# Fitting a nanobody to a Roseovarius DUF3887 protein

An aspartate on a helix of the target sat amid a cluster of basic and aromatic side chains in the starting model of this complex. The target was a DUF3887 domain-containing protein from Roseovarius, possibly one domain of it, and the binder was a nanobody of 114 residues. All structures were predicted, and every effect reported here rests on a computed assessment of the interface rather than a measurement.

Target sequence: MFRLFAALLSLLAVSLATPSTAQEPPESIFRDYEHMRSVMDDGMMNRKIVMLMRAFGASDEMTTEELQRLEAQVQALFPQPLETVEIVKSEKLGENWTREMYVYYSGIDYIYAFALFHTRPDAVIAVNFKFNTDPMALLAEF

Starting nanobody: DVQLQESGGGLVQAGGSLRLSCAASGSISDFYKMGWWRQAPGKEREFVARIIDGVNTLLADSVKGRFTISIDSAENTLALQMNRLKPEDTAVYYCFARSRSRYWGQGTQVTVSS

This is the structural model for those sequences.
């Protein structure tokens, strides 16, 4: 009994000490623009904010608890999935950099998103991502 | 395999300054985002600052106006300049770097005495 507990504790301690770099999924990196938009549209329209923000690299800036609170706030404001998406503004910064603003809505319930991304031959890197119900907060990024 | 090493931590009196550095085993230009988190005893890790593409910065509200994050290309390091330090800035400071994965340093202790 005691020897089995000691071995289990040792194994668990070793397991908890595994390098995080080998275990962490990629964030902010998408196969292409279509993949980035698919993840963005699913997250925004279905208010899956924790999944969405992690996919865009928010783990580097926010705790899980902060992301969960943000998701609860968005779901309270938008209790139903949003049905429509439009690109409000799209602007190239040279050949391979783009900043875009989107609107997601049902009726007159609007939420806006902004992405700054670098298009590489083998990937799209989302360098910045934000959302807000105030479009002027995102238009300032242009 | 990426190795990050923080330096520049230590003991300083309130109102003082410290400059932290984070060195990478490869070129820091391989990372599109780098930054700092900190952890005080008995508390969760807390975001401090990050820099994207060497120029786009974000700082936590608690450190805005006092801390500056930058890339030193000549030294191949990330820097955190910490001014007007307060006792509540006391923590272990961890560097991170992001490419496809996120990499962490081992941490450097900063202690601010009153």
């Amino acid at each position: 009994m005691f020897r089995l507990f000691a071995a289990l504790l040792s194994l668990l301690a070793v397991s908890l000490a595994t390098p995080s770099t080998a275990q962490e999924p990629p964030e902010s990196i998408f196969r292409d623009y279509e993949h980035m938009r698919s993840v963005m549209d699913d997250g925004m329209m279905n208010r899956k904010i924790v999944m969405l923000m992690r996919a865009f690299g928010a783990s580097d800036e926010m705790t899980t608890e902060e992301l969960q609170r943000l998701e609860a706030q968005v779901q309270a404001l938008f209790p139903q999935p949003l049905e429509t998406v439009e690109i409000v503004k799209s602007e190239k910064l040279g050949e391979n950099w783009t900043r875009e603003m989107y609107v997601y809505y049902s009726g007159i319930d609007y939420i806006y998103a902004f992405a700054l991304f670098h298009t590489r031959p083998d990937a799209v890197i989302a360098v910045n991502f934000k959302f807000n119900t105030d479009p002027m907060a995102l238009l300032a990024e242009f | 395999d990426v190795q990050l090493q923080e330096s520049g931590g230590g003991l300083v009196q309130a109102g003082g300054s410290l400059r932290l550095s984070c060195a990478a085993s490869g070129s820091i230009s391989d990372f599109y985002k780098m930054g700092w988190w900190r952890q005080a005893p008995g508390k969760e890790r807390e975001f401090v600052a990050r820099i994207i593409d060497g120029v786009n910065t974000l700082l936590a509200d608690s450190v805005k106006g006092r801390f500056t994050i930058s890339i030193d290309s000549a030294e191949n390091t990330l820097a955190l300049q910490m001014n007007r330090l307060k006792p509540e800035d006391t923590a272990v400071y961890y560097c991170f770097a992001r490419s496809r994965s996120r990499y962490w340093g081992q941490g450097t202790q900063v202690t601010v005495s009153s």

Residues are numbered sequentially along each chain, without an antibody numbering scheme. That aspartate, the target's Asp60, formed salt bridges with the nanobody's Lys33, Arg98 and Arg102 and lay against its Trp37 and Phe96. Next door, the target's Glu61 met the nanobody's Lys33, Trp37, Phe47, Arg50 and Leu58. CDR3 also reached a target loop around Glu27 and Ile29, while CDR2 faced strands carrying Trp97 and Val127.

Each round made one or more swaps in the template, meaning the best design so far, and was judged against it.

## Round 1: K33R + R100V

The nanobody's Lys33, in CDR1, formed salt bridges with the target's Asp60 and Glu61 and hydrogen-bonded to the Gly57 backbone. Arg100, in CDR3, rested against the target's Ile29. With arginine at 33 and valine at 100, computed binding went up, and this design became the template.

The nanobody settled into a different position. Arg33 kept the bridge to Asp60 and hydrogen-bonded to the target's Ser28 and the backbone of Ala126 and Val127, while Val100 touched Pro26 as well as Ile29. The nanobody's Tyr32 gained contacts with the target's Trp97, His118 and Arg120, although Ile52 left Val127. Arginine can donate hydrogen bonds in several directions, and valine suits a nonpolar patch, so either swap could have helped.

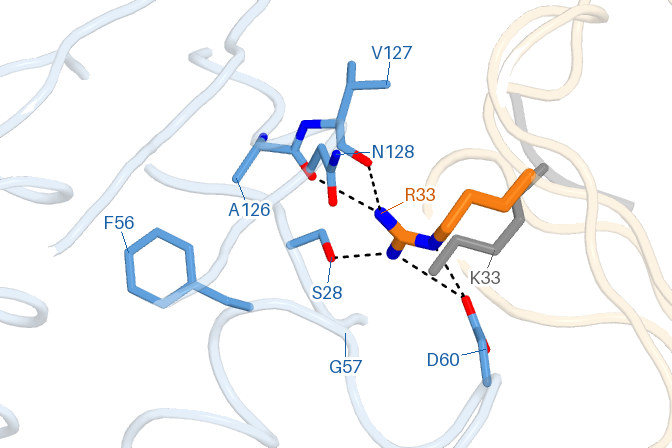
K33R near the target's Ser28, Asp60, Ala126 and Val127, with the old side chain in gray, the new one in orange and target residues in blue. Dashes in these pictures mark polar contacts in a single prediction; some don't hold up in repeat predictions, and the text doesn't count them.

## Round 2: D53P + S101M

Asp53, in CDR2, only grazed the target's Trp97. Ser101, in CDR3, hydrogen-bonded to the target's Gln23 and the Glu24 backbone. Changing them to proline and methionine raised computed binding, and both swaps were carried forward.

Pro53 had no lasting contact with the target, whereas Met101 lay across Pro25 and Pro26. The nanobody's Val55 also reached the target's Leu116, while Tyr32 lost its bond to Arg120. Covering proline rings with a flexible, nonpolar side chain may have been worth more than the serine's hydrogen bonds, though Pro53 could also have helped by stiffening CDR2.

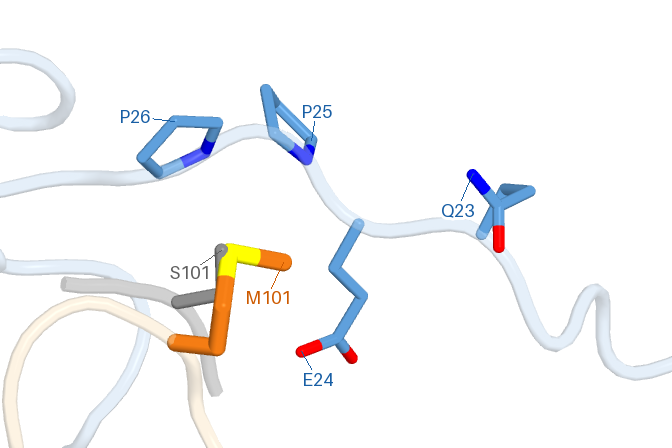
S101M beside the target's Gln23, Glu24, Pro25 and Pro26.

## Round 3: R33K

This swap returned lysine to position 33, where arginine linked the target's Ser28, Asp60, Ala126 and Val127. Computed binding went down sharply, so the template kept Arg33.

Lys33 formed salt bridges with Asp60 and Glu61 but made none of the hydrogen bonds to Ser28 or the strand backbone. The nanobody's Tyr32 also lost Trp97 and its bond to His118. Since both side chains are positive, the difference probably lay in arginine's broad guanidinium group, which could tie the target's loop, helix and strand together.

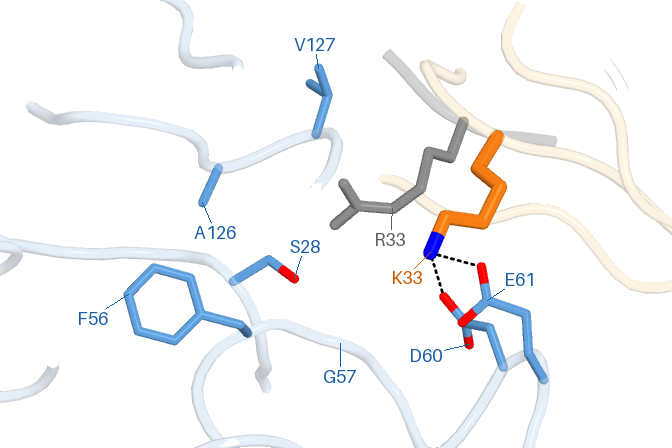
R33K among the target's Ser28, Asp60, Glu61, Ala126 and Val127.

## Round 4: R33K + L58R

Here lysine replaced Arg33, with its links to Ser28, Asp60 and the strand, and arginine replaced Leu58, a CDR2 residue lying against the target's Glu61. Computed binding fell, and neither swap was kept.

The nanobody repositioned, with Lys33 back on Gly57, Asp60 and Glu61, and Tyr32 moving from Trp97 and His118 to Glu27 and Ser28. Arg58 formed a salt bridge with Glu61. The drop was smaller than with R33K alone, so that new charge pair may have offered partial compensation.

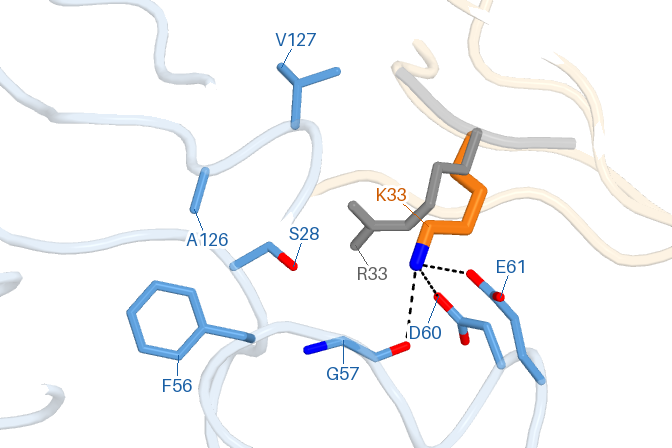
R33K with the target's Ser28, Gly57, Asp60, Glu61, Ala126 and Val127.

## Round 5: R33K + R98S

Arg98, in CDR3, formed salt bridges with the target's Glu27 and Asp60, sharing the latter with Arg33. When Arg98 became serine and Arg33 lysine, computed binding dropped steeply, and the template stood.

The prediction found no reliable placement for the nanobody, so no new contacts could be read. Disturbing both of these partners of Asp60 plausibly undermined the interface, but R33K had been very costly alone, leaving the serine's share unknown.

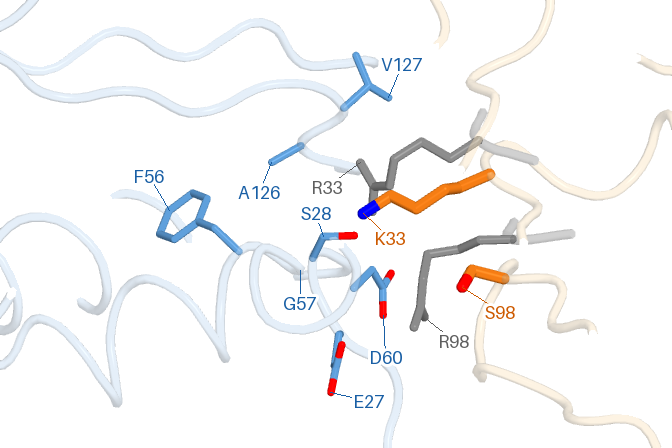
R33K + R98S near the target's Glu27, Ser28, Asp60, Ala126 and Val127.

## Round 6: V100Y

Val100, which sat against the target's Pro26 and Ile29, was exchanged for tyrosine. Computed binding went down, and valine stayed.

Tyr100 touched the same residues, so the local contacts did not explain the loss. Elsewhere, the nanobody's Arg33 gained a hydrogen bond to the Phe56 backbone, while Tyr32 and Trp104 lost theirs to His118 and Glu24. The larger ring may have nudged its surroundings out of place.

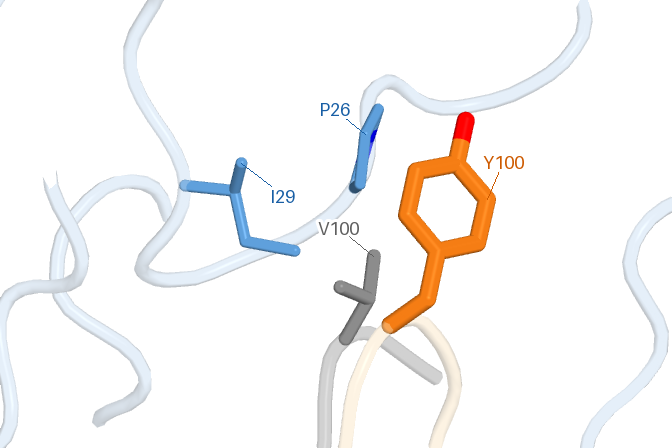
V100Y beside the target's Pro26 and Ile29.

## Round 7: V55T + R102H

Val55, in CDR2, touched the target's Leu116. Arg102, in CDR3, formed salt bridges with the target's Glu24 and Asp60 and hydrogen-bonded to the Ser59 backbone. Threonine and histidine in their places sent computed binding far down, and both were discarded.

Thr55 no longer held Leu116, and His102 made only a hydrogen bond to Asp60. Threonine is about valine's size but more polar, while histidine is shorter than arginine and usually uncharged. Either mismatch could have contributed.

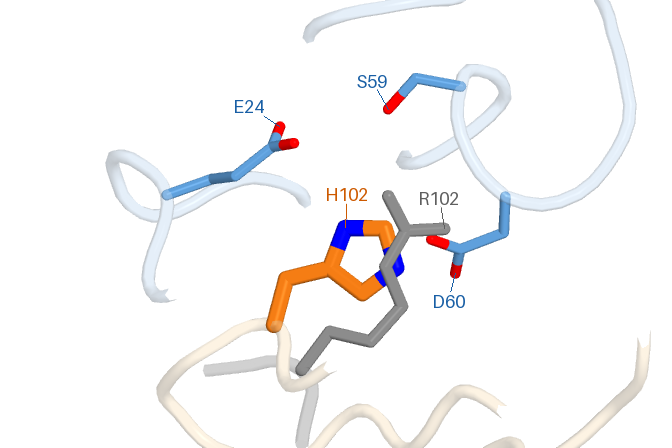
R102H with the target's Glu24, Ser59 and Asp60.

## Round 8: L58M + R98Y

Methionine replaced Leu58, next to the target's Glu61, and tyrosine replaced Arg98, the partner of Glu27 and Asp60. A large fall in computed binding followed, leaving the template unchanged.

The complex could not be modelled with confidence. Leucine to methionine is a mild change, so losing a positive charge between acidic residues seemed the likelier cause, although the swaps were not tested separately.

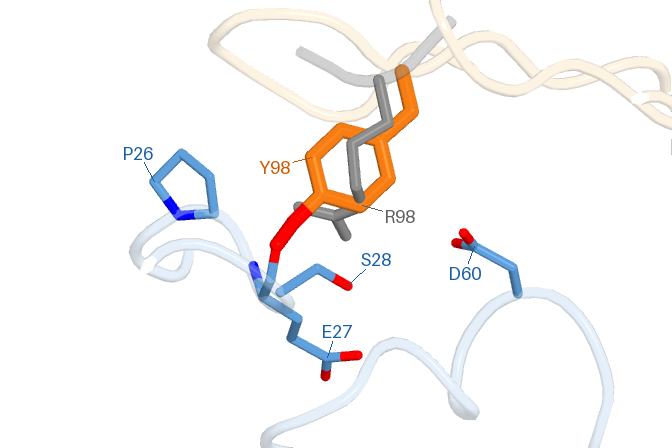
R98Y near the target's Pro26, Glu27, Ser28 and Asp60.

## Round 9: V55F

Val55, whose contact was with the target's Leu116, was changed to phenylalanine. Computed binding went up, and Phe55 entered the template.

The ring kept Leu116 and also reached the target's Trp97. Nearby, the nanobody's Ile52 regained Val127 and Tyr32 pressed against His118. These strands present a nonpolar, partly aromatic surface, and phenylalanine probably covered more of it than valine could.

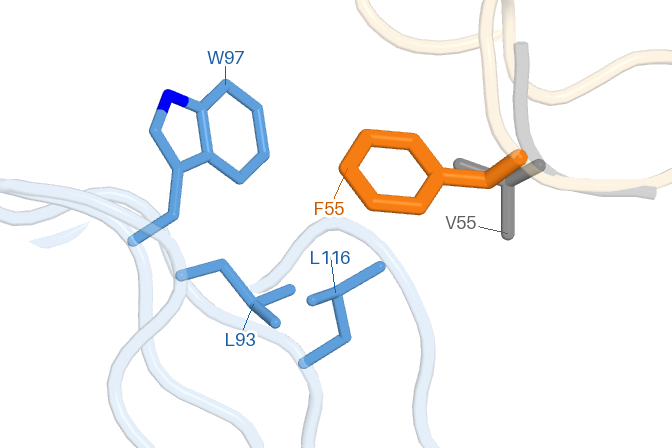
V55F with the target's Leu93, Trp97 and Leu116.

## Round 10: R33K + P53E

Pro53, which had no persistent target partner, became glutamate, while Arg33, bonded to Ser28, Asp60 and the strand backbone, became lysine. Computed binding went down a long way, and the pair was dropped.

Glu53 found no partner either. Lys33 again bridged to Asp60 and Glu61 without arginine's hydrogen bonds, and the nanobody's Arg98 and Val100 loosened their hold on Glu27. The result resembled that of R33K alone, so it revealed little about position 53.

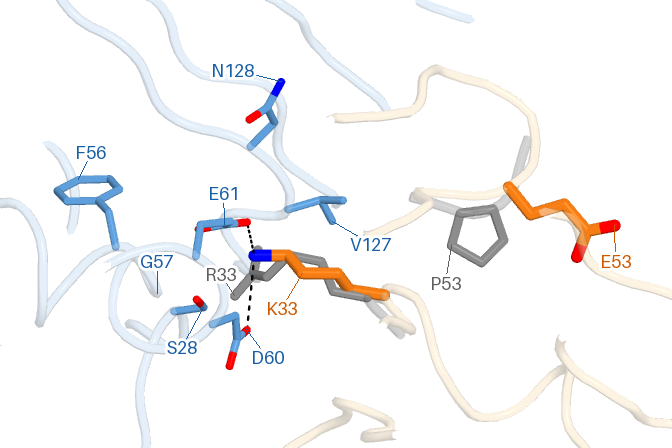
R33K + P53E, shown with the target's Ser28, Asp60, Glu61, Val127 and Asn128.

## Round 11: I52Y

Ile52, in CDR2, lay against the target's Val127 and Asn128. Tyrosine at this position lowered computed binding greatly, so isoleucine remained.

Tyr52 touched only Val127, and the nanobody's Tyr32 lost its contacts with Trp97 and His118. The ring may have been too bulky here, displacing Tyr32 from the strands. An aromatic side chain had suited position 55, but nearby positions need not offer the same room.

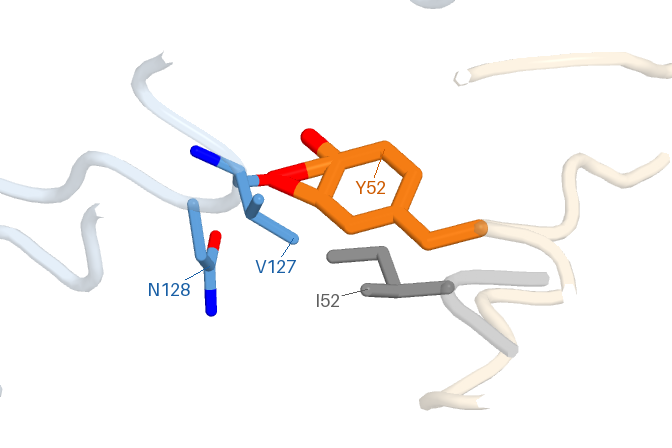
I52Y beside the target's Val127 and Asn128.

## Round 12: F96Y + V100F

Phe96, in CDR3, rested against the target's Asp60. Val100 touched Pro26 and Ile29, and its backbone hydrogen-bonded to that of Glu27. With tyrosine at 96 and phenylalanine at 100, computed binding declined, and neither swap was retained.

Tyr96 added a hydrogen bond to the Asp60 backbone, but Phe100 kept only Ile29, and the nanobody's Met101 slipped off Pro25. As with Tyr100, a ring may have fitted poorly against this loop, though the effect of Tyr96 could not be separated.

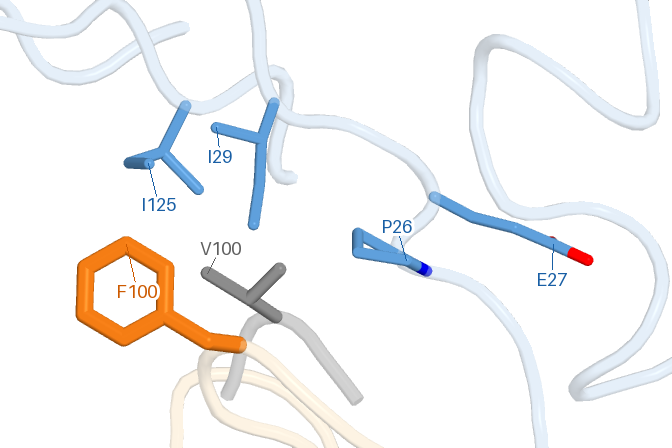
V100F with the target's Pro26, Glu27, Ile29 and Ile125.

## Round 13: R33K + R98S

These swaps were now made on the template carrying Phe55, where both arginines met Asp60, Arg33 also held Ser28 and the strand, and Arg98 also held Glu27. Computed binding went down heavily, and the arginines stayed.

This time the contacts could be read. Lys33 paired with Asp60 and Glu61, while Ser98 hydrogen-bonded to Asp60 but did not reach Glu27. The nanobody's Asn56 gained a bond to the target's Glu141, which apparently could not offset the lost links to the loop and strand.

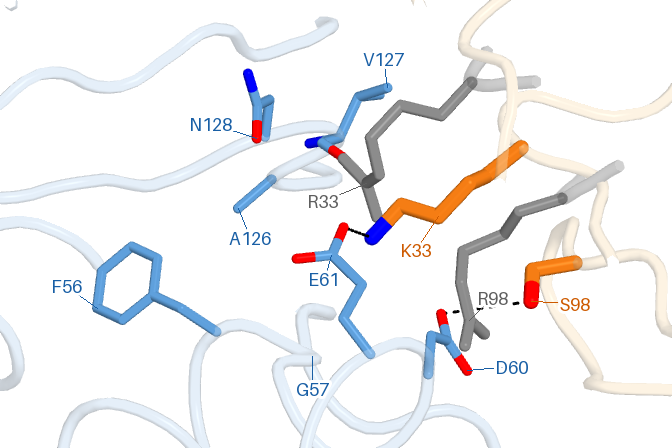
R33K + R98S, drawn with the target's Gly57, Asp60, Glu61, Ala126 and Val127.

## Round 14: R102M

Methionine replaced Arg102, which bridged the target's Glu24 and Asp60 and bonded to the Ser59 backbone. The swap reduced computed binding and was not adopted.

Met102 merely lay against Asp60, and other CDR3 contacts with Pro25 and Glu27 disappeared. Methionine has much of arginine's length but no charge, which suggested that the charged, hydrogen-bonding tip helped hold CDR3 in place.

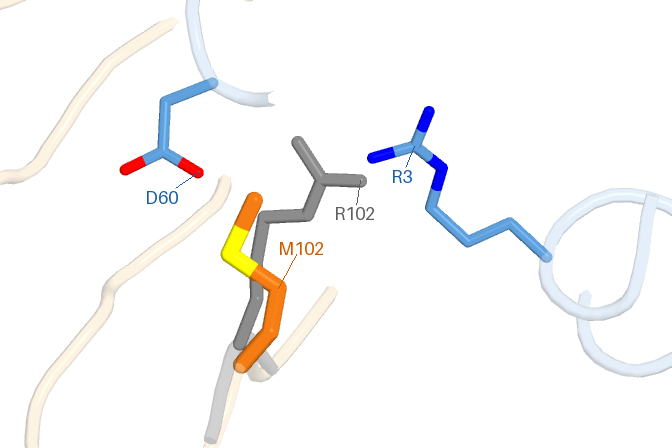
R102M with the target's Arg3 and Asp60, the old binder laid onto the new pose.

## Round 15: F55Q + V100L

Phe55 covered the target's Trp97 and Leu116, while Val100 met Pro26, Ile29 and the Glu27 backbone. Substituting glutamine and leucine brought computed binding down sharply, and the template was kept.

Gln55 retained only Leu116, Leu100 retained only Ile29, and the nanobody's Tyr32 came away from Trp97 and His118. A polar amide probably covered the strands poorly, and even leucine may have been too large at 100, but the two effects were confounded.

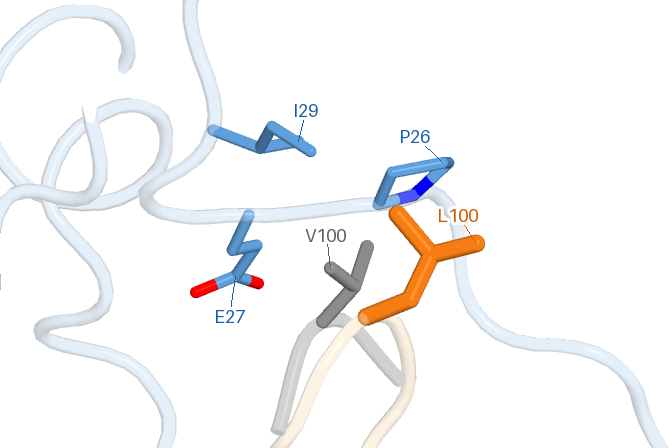
V100L beside the target's Pro26, Glu27 and Ile29.

## The resulting design

The best design was the one from round 9, carrying K33R + D53P + V55F + R100V + S101M. Its computed binding was far above that of the starting nanobody, and its interface was predicted with confidence.

Final nanobody: DVQLQESGGGLVQAGGSLRLSCAASGSISDFYRMGWWRQAPGKEREFVARIIPGFNTLLADSVKGRFTISIDSAENTLALQMNRLKPEDTAVYYCFARSVMRYWGQGTQVTVSS

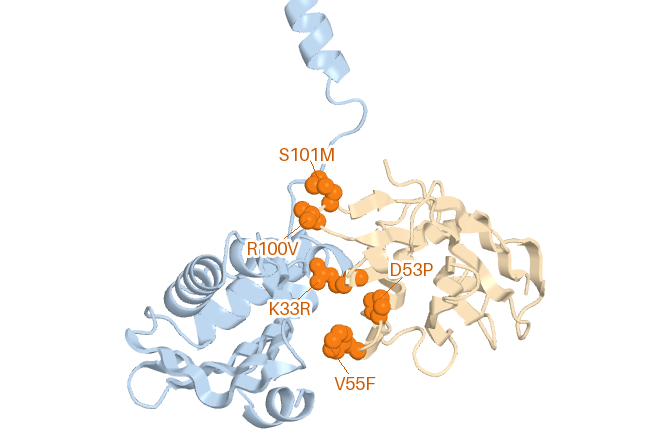
The whole final complex, with the target in pale blue, the nanobody in pale orange and the side chains that differ from the start as orange spheres.

## What this target wants from a binder

The predictions favored arginines around the target's Asp60, each reaching a further part of the site: Arg33 to Ser28 and the strand backbone, Arg98 to Glu27, and Arg102 to Glu24 and Ser59. Single swaps supported this at 33 and 102, whereas 98 was changed only in combination. The nanobody's Trp37, Phe47, Arg50, Leu58 and Phe96 completed the surface around Asp60 and Glu61, though none was tested alone against a template.

On the target's strands, the models favored an aromatic side chain at binder position 55 and isoleucine over tyrosine at 52, with Tyr32 left seated against Trp97 and His118. Along the proline-rich loop they favored compact valine at 100. Methionine at 101 and proline at 53 helped as a pair.

The changes the predictions argued against were lysine at 33, loss of charge at 102, and bulky rings at 52 or 100. Less certainly, they also disfavored an uncharged residue at 98 and a polar one at 55.